A binder for this site on bacterial S-adenosylmethionine decarboxylase proenzyme faced a mixed chemical problem. The largely helical surface placed a tryptophan and small aliphatic side chains among glutamates and arginines. Covering nonpolar atoms is generally favorable, but taking water away from their charged neighbors has a cost.

Target sequence: MNSLGRHILAEFYECDPAMLNDPAATERAMNEAAEVSGATIVQSVFHMFSPYGVSGVVVVAESHLAVHTWPEYGFAAVDYFTCGEVDVGAAIRWLEERFGAGRVTSREIERGALGVFGQGPGSGERAGVLAGPGNGEETR

Starting nanobody (VHH): QVQLQESGGGLVQAGGSLRLSCVASGRTSSTDLMVWFRQAPGKERKFVAAISGDIILYAESVKGRFTISRDNAKNTVHLQMNSLKPEDTAVYYCHSQDFESKQHYWGKGTQVTVSS

The two are predicted to dock like this:
């Protein structure tokens, strides 16, 4: 049942359009969310599109956060991929406040669920690809 | 250079109160976020509360009991901790990041011990 990480997909509706069309404010909000979650920021890269929208990535030691905004719809899509013990819920709640969102939804997807399709009686409590020595996974 | 110093920790009985302070020197507009984390022995650091501008967030485990506030004249952030429980026992750290340089700043921590 182990996975390599989890990917939270968050949808922010009814946001402040001016906030979502401000690349500096969006970048700050995303960096702050990563910090609030307890992640270690490595770098961030953000791009403003003409005439509307911001896209960006915050690289963290625990993987990444990414965003794309649609100011014209008051909507932002955020994803948080993490392999570590970070508080993604805190990040999402922080962004709800910063974006001025009226409604937020999210879902979680396991990534690298190596034993999901191979989970059988012989695999015990581990993912199936974590088999014994010499099992074809020599260099990774 | 941002320098952070916590104070106000100590030993208190369950149900009691403590007020932590974090004095920040060298702050600029790019270091507006201030976060309290706590770390119990053998555990990972956990988020407690954060403030940036008018935006405030609390961890669910402390909401309604803890209050974060800022005194900009003194470059100080406070954490008022009421109705303390033994599970609040931890070293409390204040943290900030310079948004532009990505430099991280941590205080040395202040011990809070809540006896039953």
């Amino acid at each position: 049942m182990n996975s390599l990480g989890r990917h939270i997909l968050a949808e922010f509706y009814e946001c402040d359009p001016a906030m979502l069309n401000d690349p500096a404010a969006t970048e700050r909000a995303m960096n702050e969310a990563a910090e609030v979650s307890g992640a270690t920021i490595v770098q961030s890269v953000f791009h403003m599109f003409s005439p509307y929208g911001v896209s960006g990535v915050v690289v963290v030691a625990e993987s990444h956060l990414a965003v794309h905004t649609w100011p014209e719809y008051g909507f932002a899509a955020v994803d948080y991929f993490t392999c570590g013990e970070v508080d993604v819920g805190a990040a999402i709640r922080w962004l709800e406040e910063r974006f001025g969102a009226g409604r937020v939804t999210s879902r979680e997807i396991e990534r690298g669920a190596l034993g999901v399709f191979g989970q059988g009686p012989g695999s015990g409590e581990r993912a199936g690809v974590l088999a014994g020595p010499g099992n074809g996974e020599e260099t990774r | 250079q941002v320098q952070l110093q916590e104070s106000g920790g100590g030993l208190v009985q369950a149900g009691g109160s403590l007020r932590l302070s974090c004095v920040a020197s060298g702050r600029t507009s790019s270091t507006d976020l201030m976060v309290w984390f706590r770390q119990a022995p053998g555990k990972e650091r956990k988020f407690v509360a954060a403030i940036s501008g008018d935006i405030i967030l609390y961890a669910e485990s402390v909401k309604g009991r803890f209050t974060i506030s800022r005194d900009n004249a003194k470059n100080t952030v406070h954490l008022q901790m009421n109705s303390l429980k033994p599970e609040d026992t931890a070293v409390y750290y204040c943290h900030s990041q310079d948004f532009e340089s990505k430099q991280h700043y941590w205080g040395k921590g202040t011990q809070v011990t809540v006896s039953s």

All structures and binding outcomes here came from computational prediction, and none was measured. Numbering ran sequentially along each chain, without an antibody scheme.

In the starting model, binder Leu33 in CDR1 and Ala50, Ser52, Ile55 and Leu57 in CDR2 surrounded target Trp94. In the binder's CDR3, His95, Gln97 and His104 hydrogen-bonded to target Glu35. Each mutant was made from, and compared with, the working design, meaning the best one up to that point.

## Mutant 1: positions 33 and 52

Were the binder to take on p.Leu33Val and p.Ser52Tyr, the predicted result would be a large loss of binding. Binder Leu33 had rested against target Glu32, Glu35 and Trp94, while Ser52 hydrogen-bonded to target Glu32 and Arg98. The mutant could not be placed reliably, so its contacts were unknown. Valine may have left a gap, or tyrosine may have crowded the site. Neither was kept.

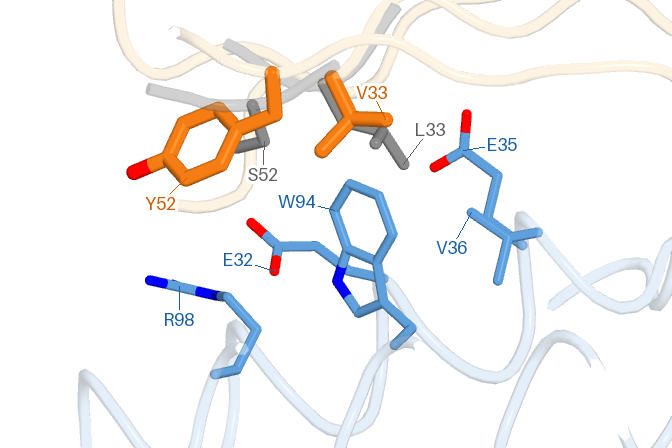
Mutations p.Ser52Tyr and p.Leu33Val, with old side chains gray, new ones orange, and target Glu32, Glu35, Val36, Trp94 and Arg98 blue. The close-ups each come from a single predicted structure, whose polar contacts are dashed; the text goes by what most predictions agree on, which may be fewer bonds.

## Mutant 2: positions 52 and 97

Adding p.Ser52Ala and p.Gln97Tyr was expected to make binding tighter. Binder Ala52 gave up serine's hydrogen bonds but still touched target Trp94. Binder Tyr97 lost glutamine's hydrogen bond to target Glu35, yet stayed against it and also reached target Ile41. Broader nonpolar contact plausibly outweighed the lost bonds, although neither mutation was tested alone. Both entered the working design.

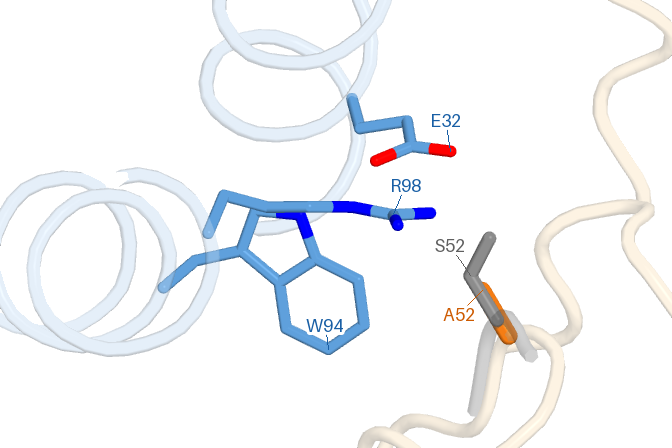
Mutation p.Ser52Ala beside target Glu32, Trp94 and Arg98.

## Mutant 3: positions 58 and 99

With p.Tyr58Gln and p.Phe99Lys, predicted binding weakened sharply. Binder Tyr58 in CDR2 had only grazed target Arg93, whereas Phe99 in CDR3 lay across target Glu27, Arg28 and Asn31. No dependable complex emerged. Lysine might have been repelled by that Arg28, but losing the tyrosine could also have mattered. The working design stayed unchanged.

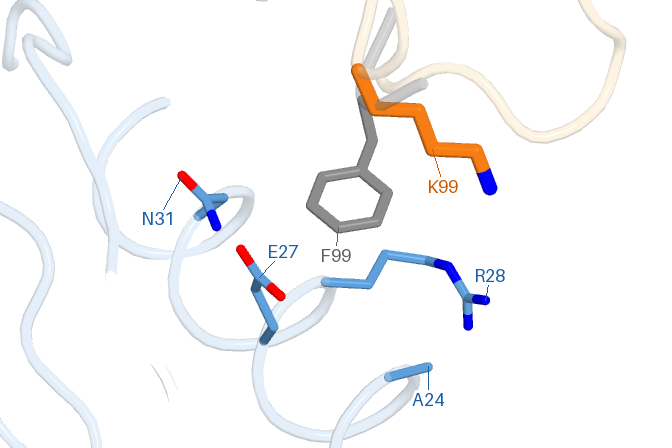
Mutation p.Phe99Lys near target Ala24, Glu27, Arg28 and Asn31.

## Mutant 4: positions 33 and 99

For p.Leu33Arg with p.Phe99Tyr, the predicted outcome was a large loss of affinity. Binder Leu33 had nestled among target Glu32, Glu35, Val36 and Trp94, and the mutant's placement was uncertain. Despite the nearby glutamates, arginine was perhaps too long and polar for this partly greasy spot. Tyrosine added only a hydroxyl to binder Phe99, but its effect could not be separated. Both were discarded.

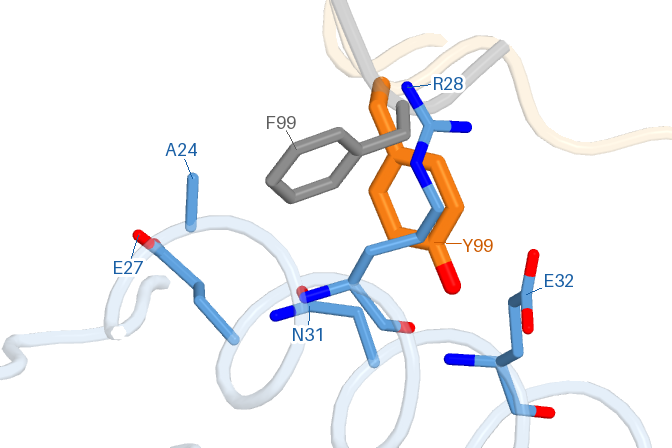
Mutation p.Phe99Tyr, laid onto the earlier design's pose, near target Glu27, Arg28, Asn31 and Glu32.

## Mutant 5: positions 102 and 104

Together, p.Lys102Asn and p.His104Phe were predicted to leave the binder about as potent at binding as the working design. CDR3 lost the salt bridge from Lys102 to target Glu27 and the hydrogen bond from His104 to target Glu35, and neither replacement found a lasting partner. Those polar contacts therefore seemed dispensable, perhaps because water could replace them. The mutations were not adopted.

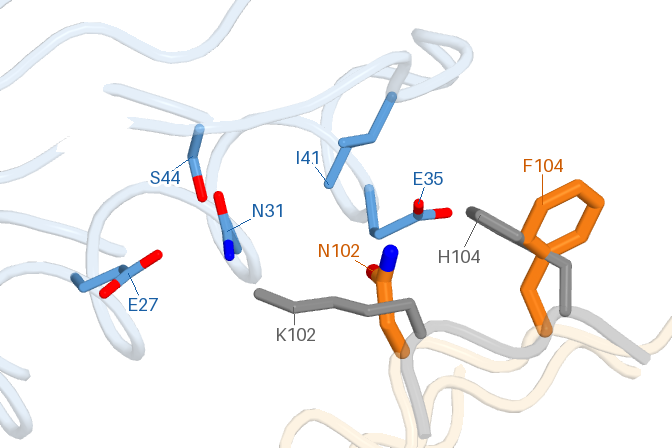
Mutations p.His104Phe and p.Lys102Asn with target Glu27, Asn31, Glu35, Ile41 and Ser44.

## Mutant 6: positions 57 and 97

The call for p.Leu57Arg with p.Tyr97Lys was that computed binding was far down. Binder Leu57 had covered target Ala90, Arg93 and Trp94, and Tyr97 had spanned target Glu35 and Ile41. No trustworthy new contacts were available. Both mutations brought charge to places that had relied on packing, and the new arginine may also have repelled target Arg93. Neither went forward.

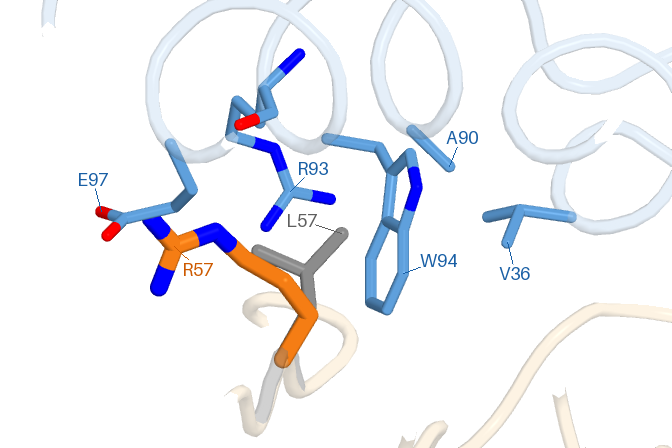
Mutation p.Leu57Arg, overlaid on the earlier design's pose, near target Ala90, Arg93 and Trp94.

## Mutant 7: positions 57 and 97 revisited

Had the binder taken on p.Leu57Phe and p.Tyr97Lys, the expected result would have been a severe loss of binding. Again the complex was poorly defined. Phenylalanine kept binder position 57 nonpolar, but its ring may have fitted badly against target Ala90 and Trp94. Because binder Lys97 was shared with the previous mutant, it alone could have explained both losses. The working design stood.

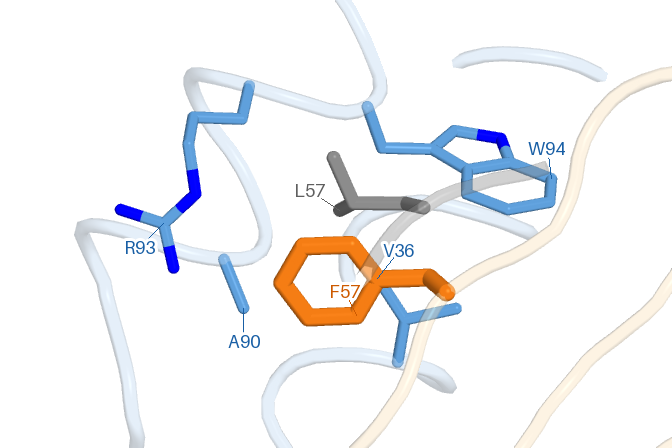
Mutation p.Leu57Phe among target Val36, Ala90, Arg93 and Trp94.

## Mutant 8: positions 33 and 97

Adding p.Leu33Ile and p.Tyr97Ile was predicted to make binding much weaker. Binder Ile33 still met target Glu32 and Trp94 but lost Glu35 and Val36. Binder Ile97 touched target Glu35 without reaching Ile41. Isoleucine branches close to the backbone, and the reduced packing suggested that shape and reach mattered beyond hydrophobicity. Both mutations were dropped.

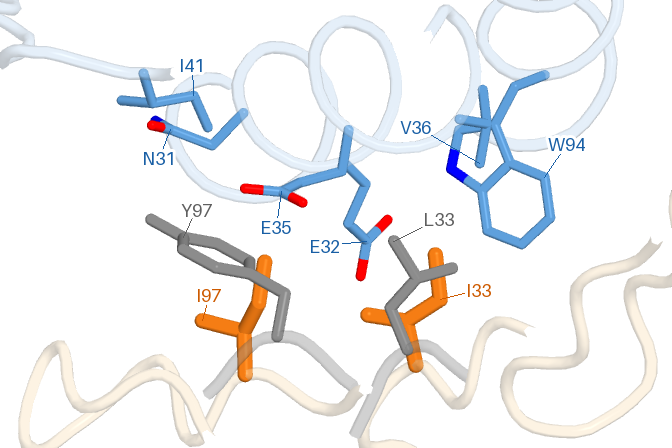
Mutations p.Leu33Ile and p.Tyr97Ile with target Glu32, Glu35, Val36, Ile41 and Trp94.

## Mutant 9: positions 55 and 56

With p.Ile55His and p.Ile56Thr in CDR2, modelled binding improved. Binder His55 preserved isoleucine's contacts with target Trp94 and Glu97, extended to Arg98, and hydrogen-bonded to that glutamate. Binder Thr56 merely brushed target Trp94 and Glu97, where isoleucine had made no stable contact. Histidine's ability to both pack and bond seemed the likelier cause, though threonine may have contributed. Both joined the working design.

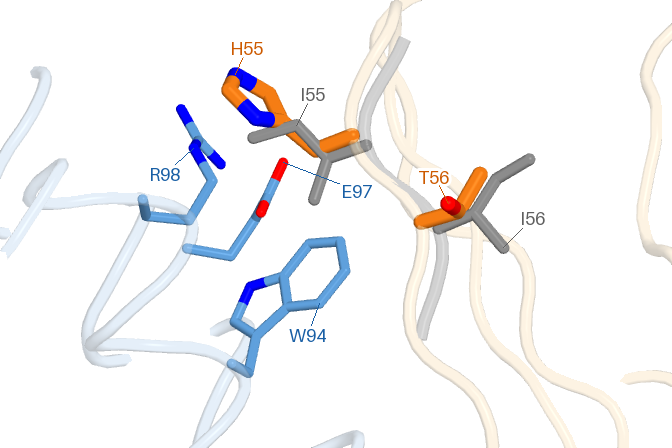
Mutations p.Ile55His and p.Ile56Thr beside target Trp94, Glu97 and Arg98.

## Mutant 10: positions 55 and 58

For p.His55Gln with p.Tyr58Trp, the predicted outcome was a loss of affinity. Binder Gln55 kept histidine's neighbors but traded the hydrogen bond to target Glu97 for bonds to Arg98 and the Trp94 backbone. Binder position 58 bonded to target Arg93 through its own backbone both before and after. The bond to glutamate may have been the more useful one, but the contacts did not clearly explain the decline. Neither mutation was retained.

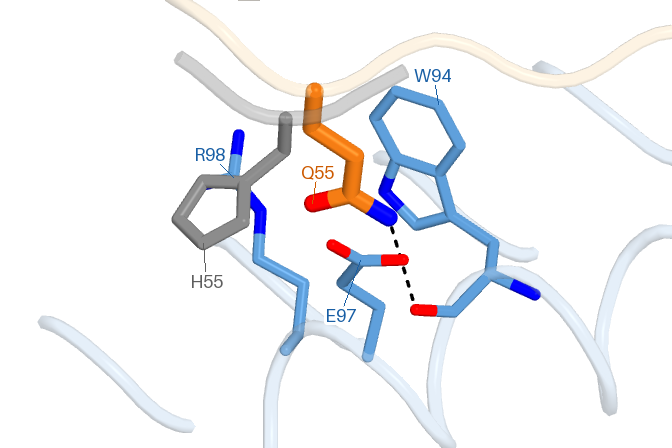
Mutation p.His55Gln with target Trp94, Glu97 and Arg98.

## Mutant 11: positions 33 and 50

The pair p.Leu33Ile and p.Ala50Ile was expected to render the binder far less potent at binding than the working design. Both original residues had touched target Trp94, and the mutant had no reliable bound arrangement. Binder Ile33 had already shed contacts in mutant 8, while enlarging Ala50 may have crowded the tryptophan. The pair was set aside.

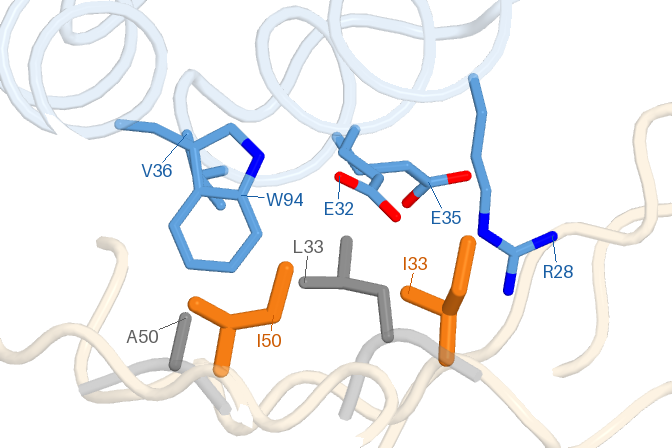
Mutations p.Leu33Ile and p.Ala50Ile near target Glu32, Glu35, Val36 and Trp94.

## Mutant 12: positions 35 and 57

The call for p.Val35Ile with p.Leu57Tyr was that predicted binding was steeply down. Binder Val35 in CDR1 had only skimmed target Val36, while Leu57 sat against target Ala90, Arg93 and Trp94. Both replacements added bulk, so crowding was plausible, but there was no credible complex in which to check it. The working design was unchanged.

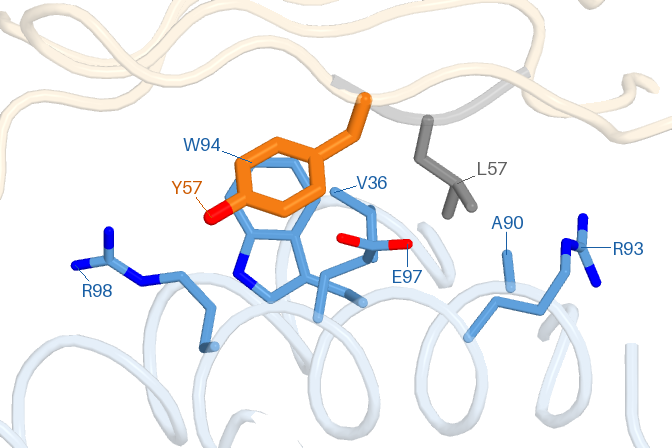
Mutation p.Leu57Tyr near target Val36, Ala90, Arg93 and Trp94.

## Mutant 13: positions 52 and 55

Were the binder to take on p.Ala52Ser and p.His55Leu, the computed result would be a loss of binding. Binder Ser52 regained hydrogen bonds to target Glu32 and Arg98. Binder Leu55 kept histidine's packing but could not bond to target Glu97, and elsewhere binder Glu100 lost a salt bridge to target Arg28. The restored bonds apparently did not compensate, and neither mutation was kept.

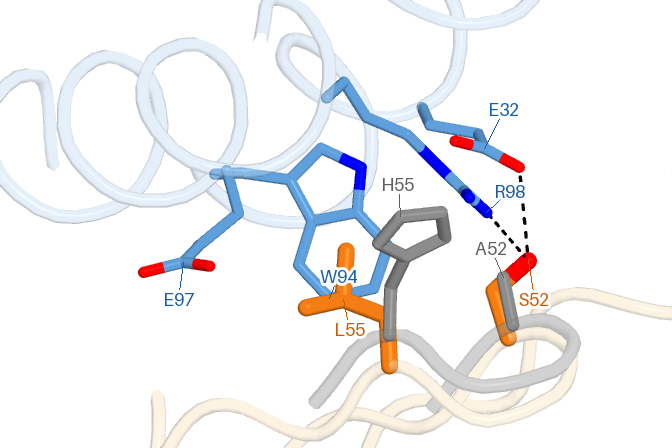
Mutations p.His55Leu and p.Ala52Ser beside target Glu32, Trp94, Glu97 and Arg98.

## Mutant 14: positions 52 and 99

Adding p.Ala52Ser and p.Phe99Val was expected to make binding weaker. Binder Ser52 hydrogen-bonded to target Glu32, while the shorter Val99 retained target Arg28 but lost Glu27 and Asn31. That arginine gained a bond to the backbone of binder Thr31 and lost its salt bridge with binder Glu100. Valine's limited reach or the cost of burying serine's hydroxyl could have been responsible. Both were discarded.

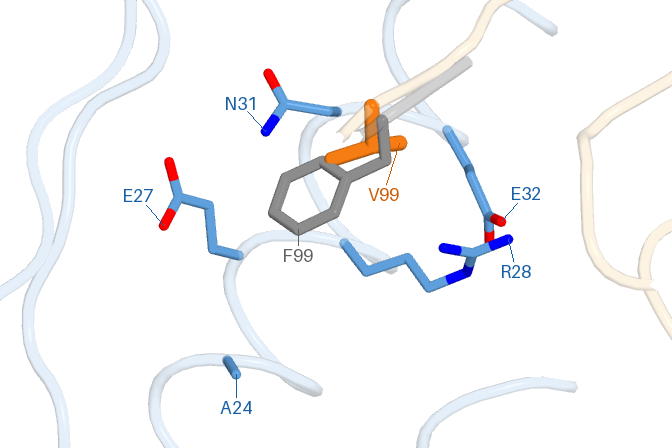
Mutation p.Phe99Val near target Glu27, Arg28, Asn31 and Glu32.

## Mutant 15: positions 99 and 104

With p.Phe99Glu and p.His104Pro, predicted binding improved. Binder Glu99 lay against target Arg28 and Asn31 and hydrogen-bonded to the latter, despite approaching the similarly charged target Glu27. Binder Pro104 scarcely met target Glu35, giving up histidine's hydrogen bond. Also lost were a hydrogen bond from binder Tyr97 to target Asn31 and the salt bridge from binder Glu100 to target Arg28.

The contacts alone did not account for the gain. Glutamate may have suited this polar patch, or proline may have stiffened CDR3. Both were carried forward.

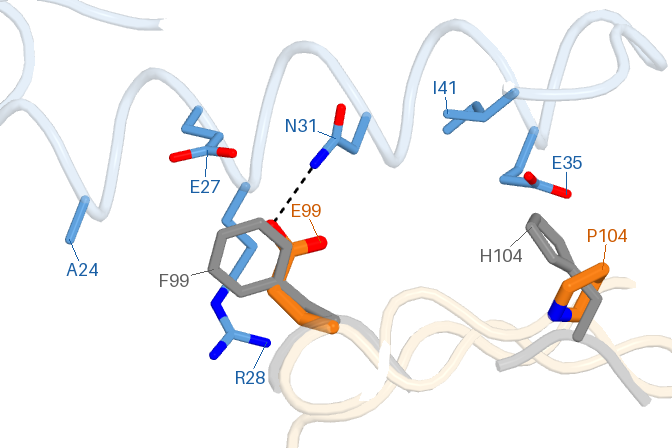
Mutations p.Phe99Glu and p.His104Pro with target Glu27, Arg28, Asn31, Glu35 and Ile41.

## What the predictions favored

The best design overall combined p.Ser52Ala, p.Ile55His, p.Ile56Thr, p.Gln97Tyr, p.Phe99Glu and p.His104Pro. Its interface was modelled with confidence, and its predicted binding far exceeded that of the start.

Final sequence: QVQLQESGGGLVQAGGSLRLSCVASGRTSSTDLMVWFRQAPGKERKFVAAIAGDHTLYAESVKGRFTISRDNAKNTVHLQMNSLKPEDTAVYYCHSYDEESKQPYWGKGTQVTVSS

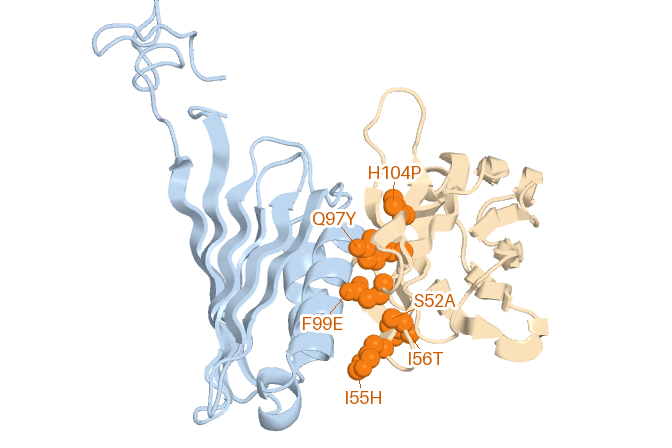
The whole final complex, with the target pale blue, the binder pale orange, and side chains that differ from the start as orange spheres.

Because mutations came in pairs, preferences at single positions remained inferences. The predictions favored a snug nonpolar surface around target Trp94, built from leucines at binder positions 33 and 57 and alanines at 50 and 52. The binder's framework Phe37 and Phe47, never varied, covered target Gly38 and the Val36 and Ala90 patch, respectively.

Around that core, they favored side chains combining reach with polarity: binder His55 bonding to target Glu97, binder Tyr97 extending to target Ile41, and binder Glu99, alongside Pro104, bonding to target Asn31. Binder His95 retained its bond to target Glu35 but went untested, while the polar contacts of binder Lys102 and His104 appeared optional.

The predictions argued against charge or early branching at binder position 33, extra bulk at 50, 52 or 57, and lysine or isoleucine at 97. They also discouraged restoring binder Ser52 simply for its hydrogen bonds, since close fit around the target's tryptophan seemed to matter more.